What stands out at this site is a phenylalanine on an exposed strand of the target, a flat, greasy ring among charged and polar neighbors. The target is an HTH LytTR-type domain-containing protein from unclassified Bacteroidota; LytTR domains are best known for binding DNA. The binder is an 81-residue minibinder.

Target sequence: MTKSNEEPLHFIKCNKELQAISLKDITYINCNGYICSIYNEEDKLIASQTKLLKNYETELEQFGFVRINRKTIINAKSIKQIDLKNRKIILTNNKIMTVSRRKLIILRKKFEN
Starting design: QNNIMELSIGFQNKETGKKHGYLIIQDVKKRKVTVTELKNGKTTTETYTLKEFKKQVKNYPKKYQKVIKKQIKKFEKLLKQ

Folding the sequences together gives this model.
């Protein structure tokens, strides 16, 4: 199987230049007010931006990112397990995140088919 | 910060490592669209009115045009408020 051969990137502006972040390296985005922090699989901060989480949700939806509550978008590829009873998602790096009741309904449909 | 919409689109060719992409910032208060393009290792920035930017959309790669048009429609709704 031959991979073709574009890797999607997320761009941020730093000192008049664009810095590129591979979407595969983004595990989750956590927003506190107007500052969104981007984290990788190792739970390390790789970028911060003054940007609304809604804008990230719109931009990244096509790449398999899912908003799980008011503060957090995750890469669906990083989901290890969904605990429906406790409204928790366990990521592949074992980080545990809380899913809002409304978003759990949406996630259940995507993963239970 | 209020009423700023960002769209980041682009790709890296895995074989050559070449990156091509755009950061498109739509600023409701200033009523302007700023596009920063990375191509061939060079970053360029241009600022447009919305009317000017709409004329430029056809010049973008076809794979980006749909998402750019979608973002423009959202921006137009905010500008009416």

That ring is the target's Phe11. Pro8, Leu9 and His10 precede it, acidic Glu6 and Glu7 lie just beyond them, and a helix carrying Lys54, Thr58, Glu59 and Glu61 forms the other side of the site. In the starting design, the binder's first strand ran along the target's strand: its Gly10 and Gln12 made backbone hydrogen bonds with the target's Leu9 and Glu7, and its Ser8 hydrogen-bonded to the backbone of the target's Phe11. The binder's Leu38 covered Phe11 and Leu18, while Lys63, on its second helix, formed a salt bridge with the target's Glu6. Everything said here about structure or binding was computed by structure prediction; none of it was measured at the bench.

The first candidate was Asn2→Phe + Gln12→Arg + Lys19→Glu. The binder's Asn2, in the loop at its start, had no steady target contact. Gln12, on the first strand, paired through its backbone with the target's Glu7 and touched Leu9, and Lys19, on the second strand, also lay against Leu9. The model called this candidate more likely to bind than the starting design, so it became the running best. Arg12 kept the backbone pairing and added a salt bridge with the target's Glu7, Glu19 stayed against Leu9, and Phe2 still had no steady partner. The new charge pair may have helped, but the three swaps were not separated.

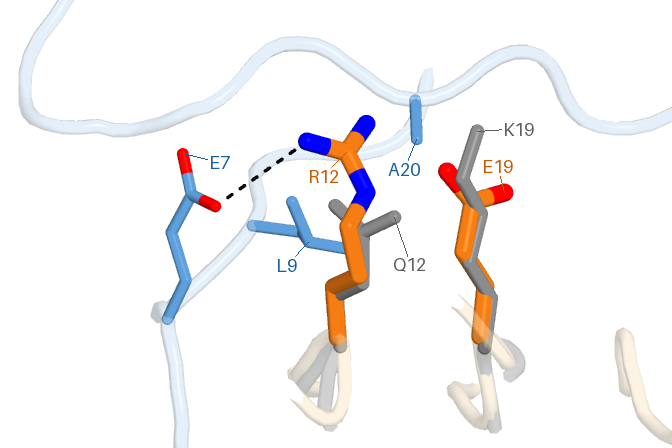
Gln12→Arg and Lys19→Glu beside the target's Glu7, Leu9 and Ala20, with the old side chains gray, the new ones orange and the target's residues blue. Here and below, any dashes link polar atoms that lie close in one sampled model; the text counts only contacts that most of the models share.

Next came a single swap, Leu23→Ile, on the binder's second strand. Leu23 had rested against the target's Lys13 and Leu18. By the model, this version was more likely to bind than the running best, and it was carried forward. Ile23 kept both neighbors and also reached the target's Phe11 and Ile12. Isoleucine is the same size as leucine but branches differently, which may have let it cover more of this greasy patch. The gain came even though the binder's Glu6 lost its salt bridge with the target's Lys51.

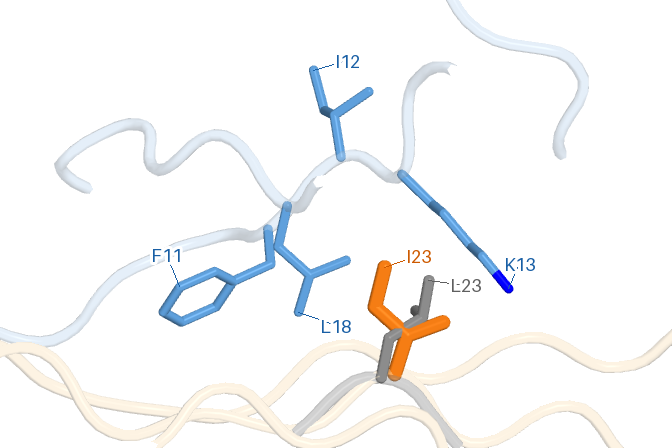
Leu23→Ile beside the target's Phe11, Ile12, Lys13 and Leu18.

The following candidate changed Ser8→Val in the middle of the binder's first strand. Ser8 used its side chain to hydrogen-bond to the backbone of the target's Phe11, and its own backbone bonded to Glu59. The candidate was far less likely to bind, by the model, and the running best stood. The prediction did not settle on a trustworthy arrangement, so there are no new contacts to read. Valine is bulkier than serine and cannot hydrogen-bond through its side chain; either property could be the problem.

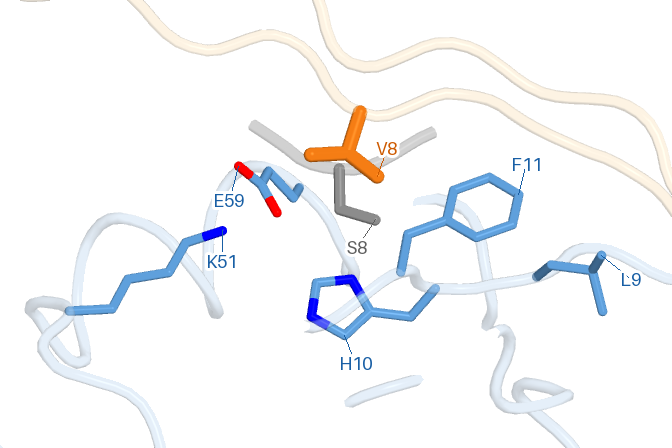
Ser8→Val beside the target's Leu9, His10, Phe11, Lys51 and Glu59.

Lys70→Leu moved attention to the binder's second helix, where Lys70 formed a salt bridge with the target's Glu61. The model saw this candidate as about as likely to bind as the running best, so the swap was not kept. Leu70 only grazed the target's Thr58 and Glu61. Small gains around the binder's Ser8, Ile9 and Phe11 came with losses around its Ile23 and Thr36, which may be why giving up the charge pair showed no net cost.

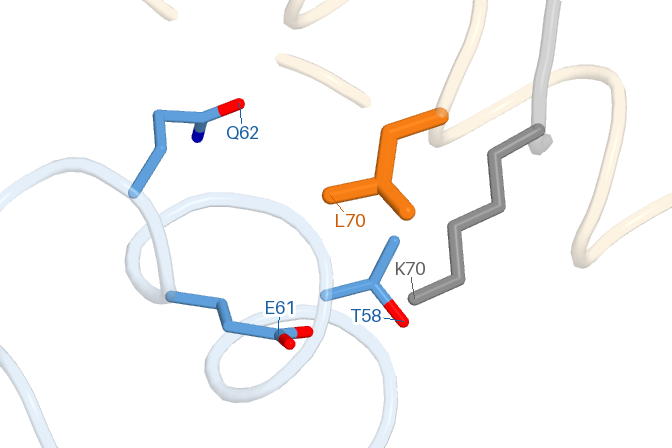
Lys70→Leu beside the target's Thr58, Glu61 and Gln62.

Another candidate on that helix was Lys63→Arg + Lys74→Leu. Lys63 held a salt bridge with the target's Glu6, and Lys74 hydrogen-bonded to Thr58. This pair was far more likely to bind, by the model, and became the running best. Arg63 kept the salt bridge, although it also sat near the like-charged Lys3 of the target. Leu74 gave up the hydrogen bond and lay against the target's Lys54 and Thr58. A greasy side chain may suit that spot, where it can cover the carbon-rich parts of both residues, but the two swaps were never tested apart.

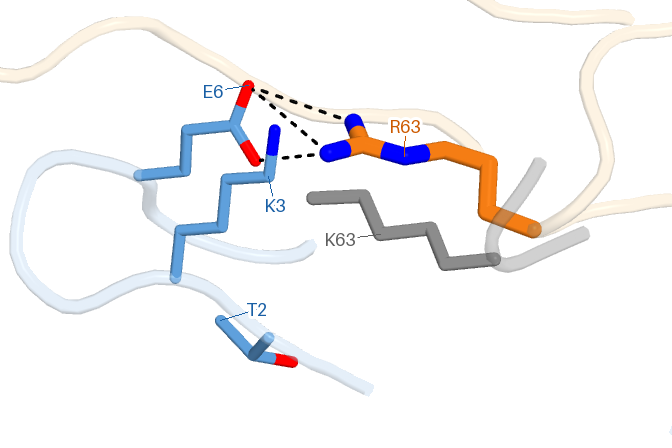
Lys63→Arg beside the target's Thr2, Lys3 and Glu6.

Ser8→Val then returned in company, as Ser8→Val + Arg12→Gln + Leu74→Gln. In the running best, Ser8 bonded through its backbone to the target's His10, Phe11 and Glu59 and lay against Phe11. Arg12 held its salt bridge and backbone pairing with Glu7, and Leu74 covered Lys54 and Thr58. By the model, the triple swap was far less likely to bind, and it was dropped. Again no dependable placement emerged. The valine is a reasonable suspect, having done badly alone, but the shares of the other two swaps are unknown.

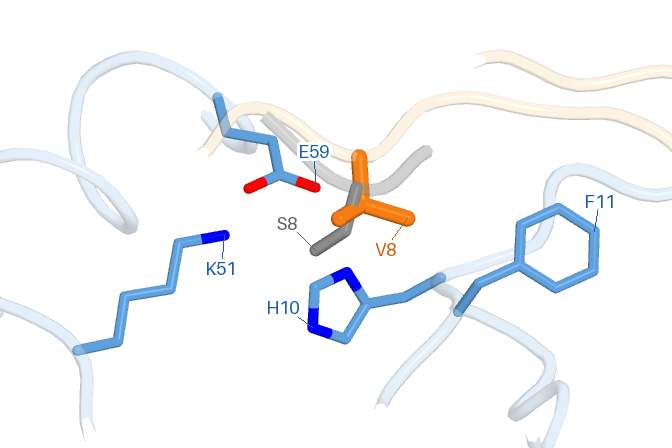
Ser8→Val beside the target's His10, Phe11, Lys51 and Glu59.

On the binder's second strand, the next candidate was Glu19→Arg + Tyr22→Gln. Glu19 lay against the target's Leu9, and Tyr22 just brushed Phe11. The result was far less likely to bind, by the model, so the running best was unchanged. With no reliable pose, contacts cannot explain the drop. The starting design had a positive lysine at position 19 and still docked, so positive charge there is not an obvious culprit. Losing the aromatic ring at 22 may have mattered more.

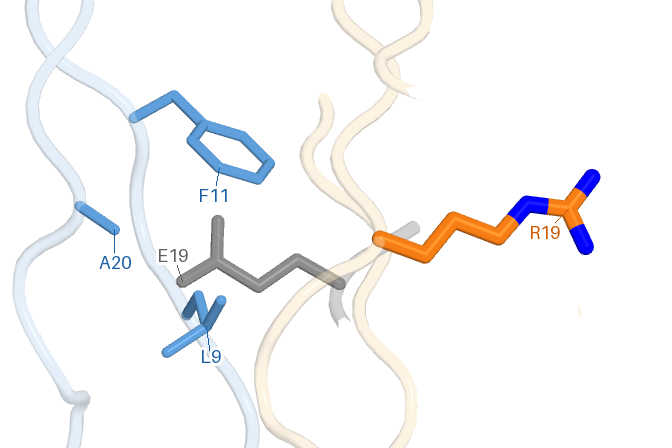
Glu19→Arg, laid onto the earlier design's pose, beside the target's Leu9, Phe11 and Ala20.

Asn13→Asp + Lys14→Arg + Leu74→Glu followed. Asn13 lightly met the target's Asn5. Lys14, in the loop after the first strand, paired with Asn5 through its backbone, used its side chain to hydrogen-bond to the backbone of Ser4, and rested against Asn5, Glu6 and Glu7. Leu74 covered Lys54 and Thr58. The model rated this candidate less likely to bind, and it was set aside. Arg14 kept all of the lysine's contacts and added a hydrogen bond to the backbone of the target's Glu6, while Asp13 changed little. Glu74 hydrogen-bonded to Thr58 but no longer covered Lys54. Trading a greasy side chain for a charged one at 74 is a plausible cause, though not an isolated one.

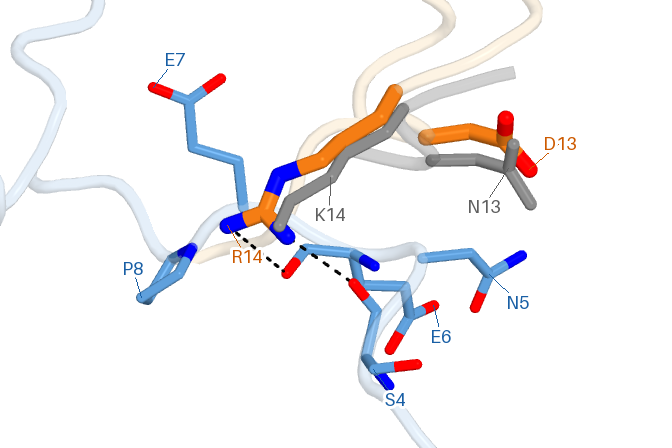
Lys14→Arg and Asn13→Asp beside the target's Ser4, Asn5, Glu6, Glu7 and Pro8.

Two of those positions came up again in Arg12→Leu + Lys14→Gln + Leu74→Pro. The old residues were the salt-bridging Arg12 against the target's Glu7, Lys14 with its hold on Ser4 and Asn5, and Leu74 over Lys54 and Thr58. This one was far less likely to bind, by the model, and the running best held. Leu12 kept the backbone pairing but not the salt bridge, Gln14 lost its bond to the backbone of Ser4, and Pro74 touched nothing steadily. Proline fits poorly inside a helix and may have contributed, but all three positions lost something.

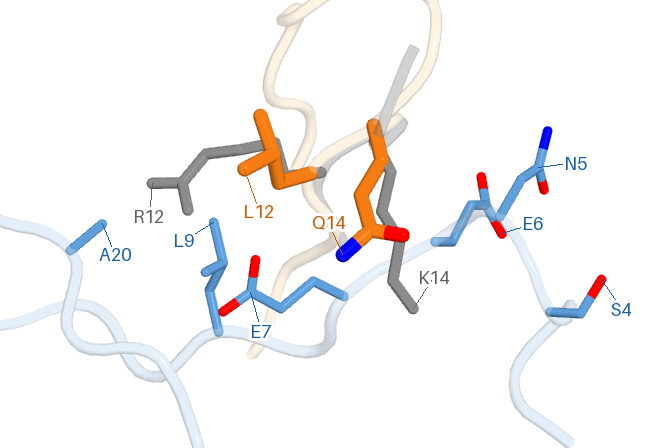
Lys14→Gln and Arg12→Leu beside the target's Ser4, Asn5, Glu6, Glu7, Leu9 and Ala20.

The next candidate put two tyrosines on the first strand, Leu7→Tyr + Asn13→Tyr. Leu7 lay against the target's Glu59, and Asn13 lightly met Asn5. By the model, the double swap was far less likely to bind, and it went no further. Tyr7 still met Glu59, and Tyr13 now reached Glu6. Yet the binder's Glu6 lost its backbone bond to the target's Asn55, and its Ser8 lost backbone bonds to His10 and Phe11. The extra bulk may have pushed the strand out of register with its partner.

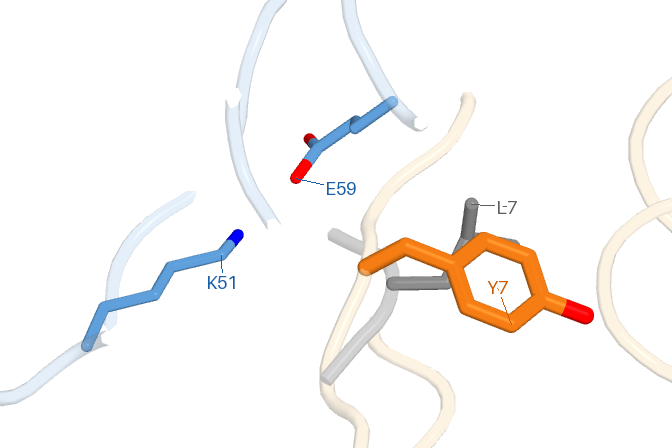
Leu7→Tyr beside the target's Lys51 and Glu59.

Phe2→Ala + Leu38→Thr + Leu74→Thr trimmed three greasy side chains. Phe2 had by now settled against the target's Tyr34, Thr50, Lys51 and Leu52; Leu38 covered Phe11 and Leu18; Leu74 covered Lys54 and Thr58. The candidate was less likely to bind, by the model, and was not adopted. Ala2 only skimmed Leu52, Thr38 kept Phe11 but lost Leu18, and Thr74 had no steady contact. The shared loss of greasy surface is the likely reason, without showing which position cost most.

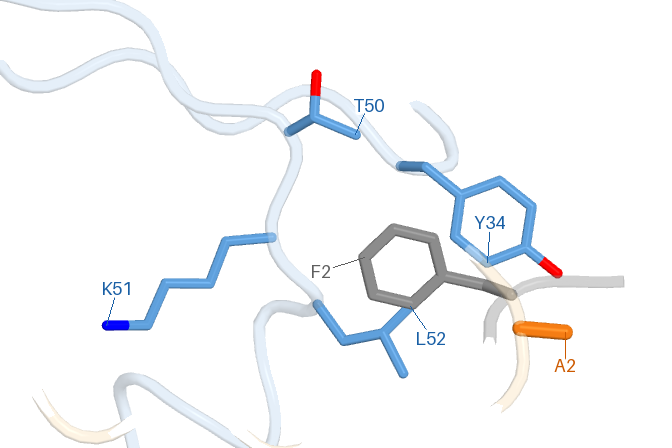
Phe2→Ala beside the target's Tyr34, Thr50, Lys51 and Leu52.

Met5→Arg + Lys14→Asp came next. Met5 lay against the target's Asn55, and Lys14 had the loop contacts already described. The model again gave a candidate less likely to bind, and the running best stayed. Arg5 shifted to Leu52. Asp14 kept its backbone pairing with Asn5 but lost the side-chain bond to Ser4 and sat close to Glu7, another negative charge. That repulsion is a fair guess at the cause, though Arg5 may share the blame.

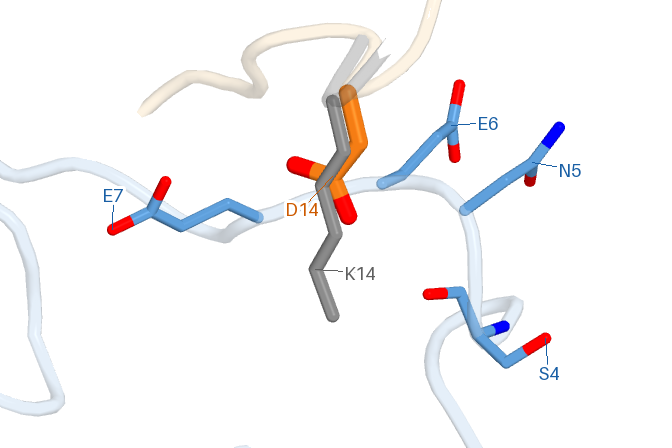
Lys14→Asp beside the target's Ser4, Asn5, Glu6 and Glu7.

A lone swap, Ile9→Thr, tested the first strand where Ile9 lay against the target's Glu59 and Phe63. It proved less likely to bind, by the model, and was not kept. Thr9 lost both neighbors and only skimmed Leu9 and Phe11, while the binder's Ser8 lost its bonds to His10 and Phe11. Threonine is smaller and more polar, so it probably filled this greasy spot less well.

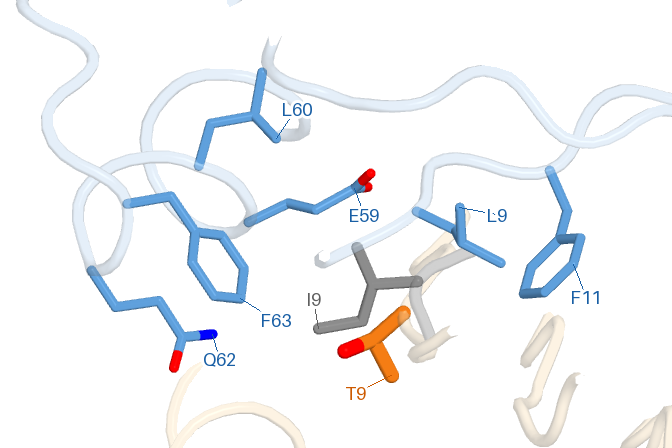
Ile9→Thr beside the target's Leu9, Phe11, Glu59, Leu60, Gln62 and Phe63.

Phe11→Arg + Arg12→Tyr altered two neighbors on the same strand. The binder's Phe11 covered the target's Thr2, Glu6, Pro8 and Phe63, and Arg12 paired with Glu7. This candidate was far less likely to bind, by the model, and the running best remained. No believable pose came out, so the contacts are silent. Losing an aromatic side chain at 11 and a positive charge at 12 could each have hurt.

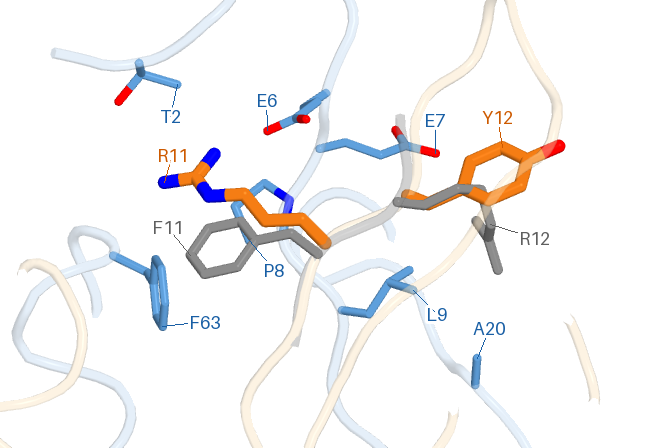
Phe11→Arg and Arg12→Tyr beside the target's Thr2, Glu6, Glu7, Pro8, Leu9, Ala20 and Phe63.

Then came Ile23→Val + Leu38→Phe + Arg63→Met. Ile23 and Leu38 both covered the target's Phe11 and Leu18, and Arg63 held the salt bridge with Glu6. By the model, the trio was less likely to bind, and it was left behind. Val23 and Phe38 kept the same neighbors. Met63 moved to Phe63, with a backbone bond to Gln62, and gave up the salt bridge. That lost charge pair is the clearest change, but not a proven cause.

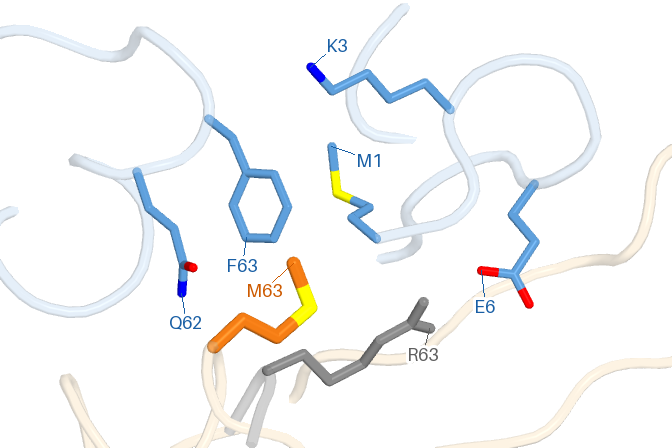
Arg63→Met beside the target's Met1, Lys3, Glu6, Gln62 and Phe63.

Last was Gln71→Tyr on the second helix, where Gln71 skimmed the target's Asn55, Thr58 and Glu59. It was less likely to bind, by the model, and the running best was kept. Oddly, Tyr71 made more contacts: hydrogen bonds to Asn55, including its backbone, and a closer fit against all three residues. The contacts don't explain the drop; strain from the larger side chain is only a possibility.

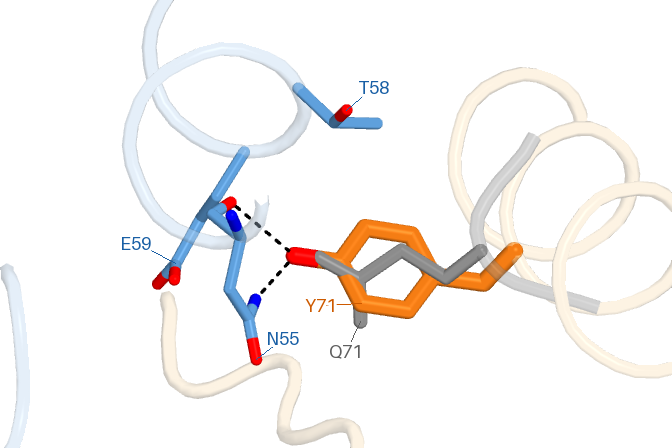
Gln71→Tyr beside the target's Asn55, Thr58 and Glu59.

The overall best was therefore the starting design with Asn2→Phe, Gln12→Arg, Lys19→Glu, Leu23→Ile, Lys63→Arg and Lys74→Leu. The model rated it far more likely to bind than the starting design.

Final design: QFNIMELSIGFRNKETGKEHGYIIIQDVKKRKVTVTELKNGKTTTETYTLKEFKKQVKNYPKRYQKVIKKQIKLFEKLLKQ

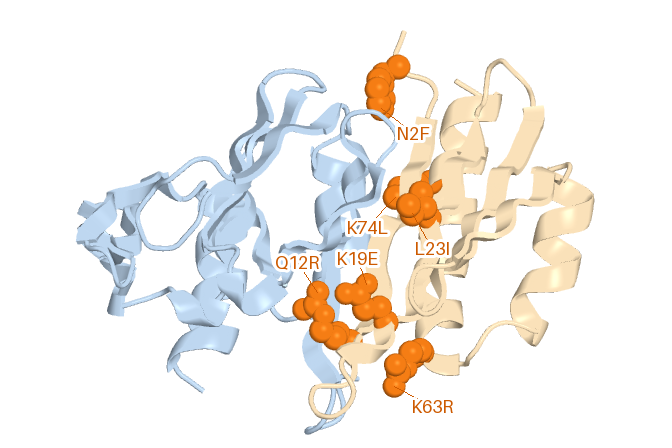
The whole final complex, with the target pale blue, the binder pale orange and the side chains that differ from the start shown as orange spheres.

What the predictions favored for this target was a binder strand laid along the one that carries Phe11, with a helix closing over the side. On that strand, position 8 wants a small serine, and valine is to be avoided there, the best-supported warning of the set. Position 9 wants a greasy isoleucine rather than threonine. Leucine at 7, phenylalanine at 11 and arginine at 12, facing the target's Glu7, also look worth keeping, though their replacements were only tested in groups. Near the target's Phe11 and Leu18, isoleucine at 23 beat leucine, and a greasy residue at 38 seems sensible.

Around the target's acidic Glu6 and Glu7, the predictions lean toward positive side chains at 14 and 63 and away from a negative one at 14, again with the doubt that comes from grouped swaps. Phenylalanine at 2 and leucine at 74 give greasy cover at the edges, and every combination that replaced either one fared worse. Position 70 tolerated lysine or leucine equally, while at 71 glutamine was preferred to tyrosine, a reminder that more contacts did not always mean a better prediction.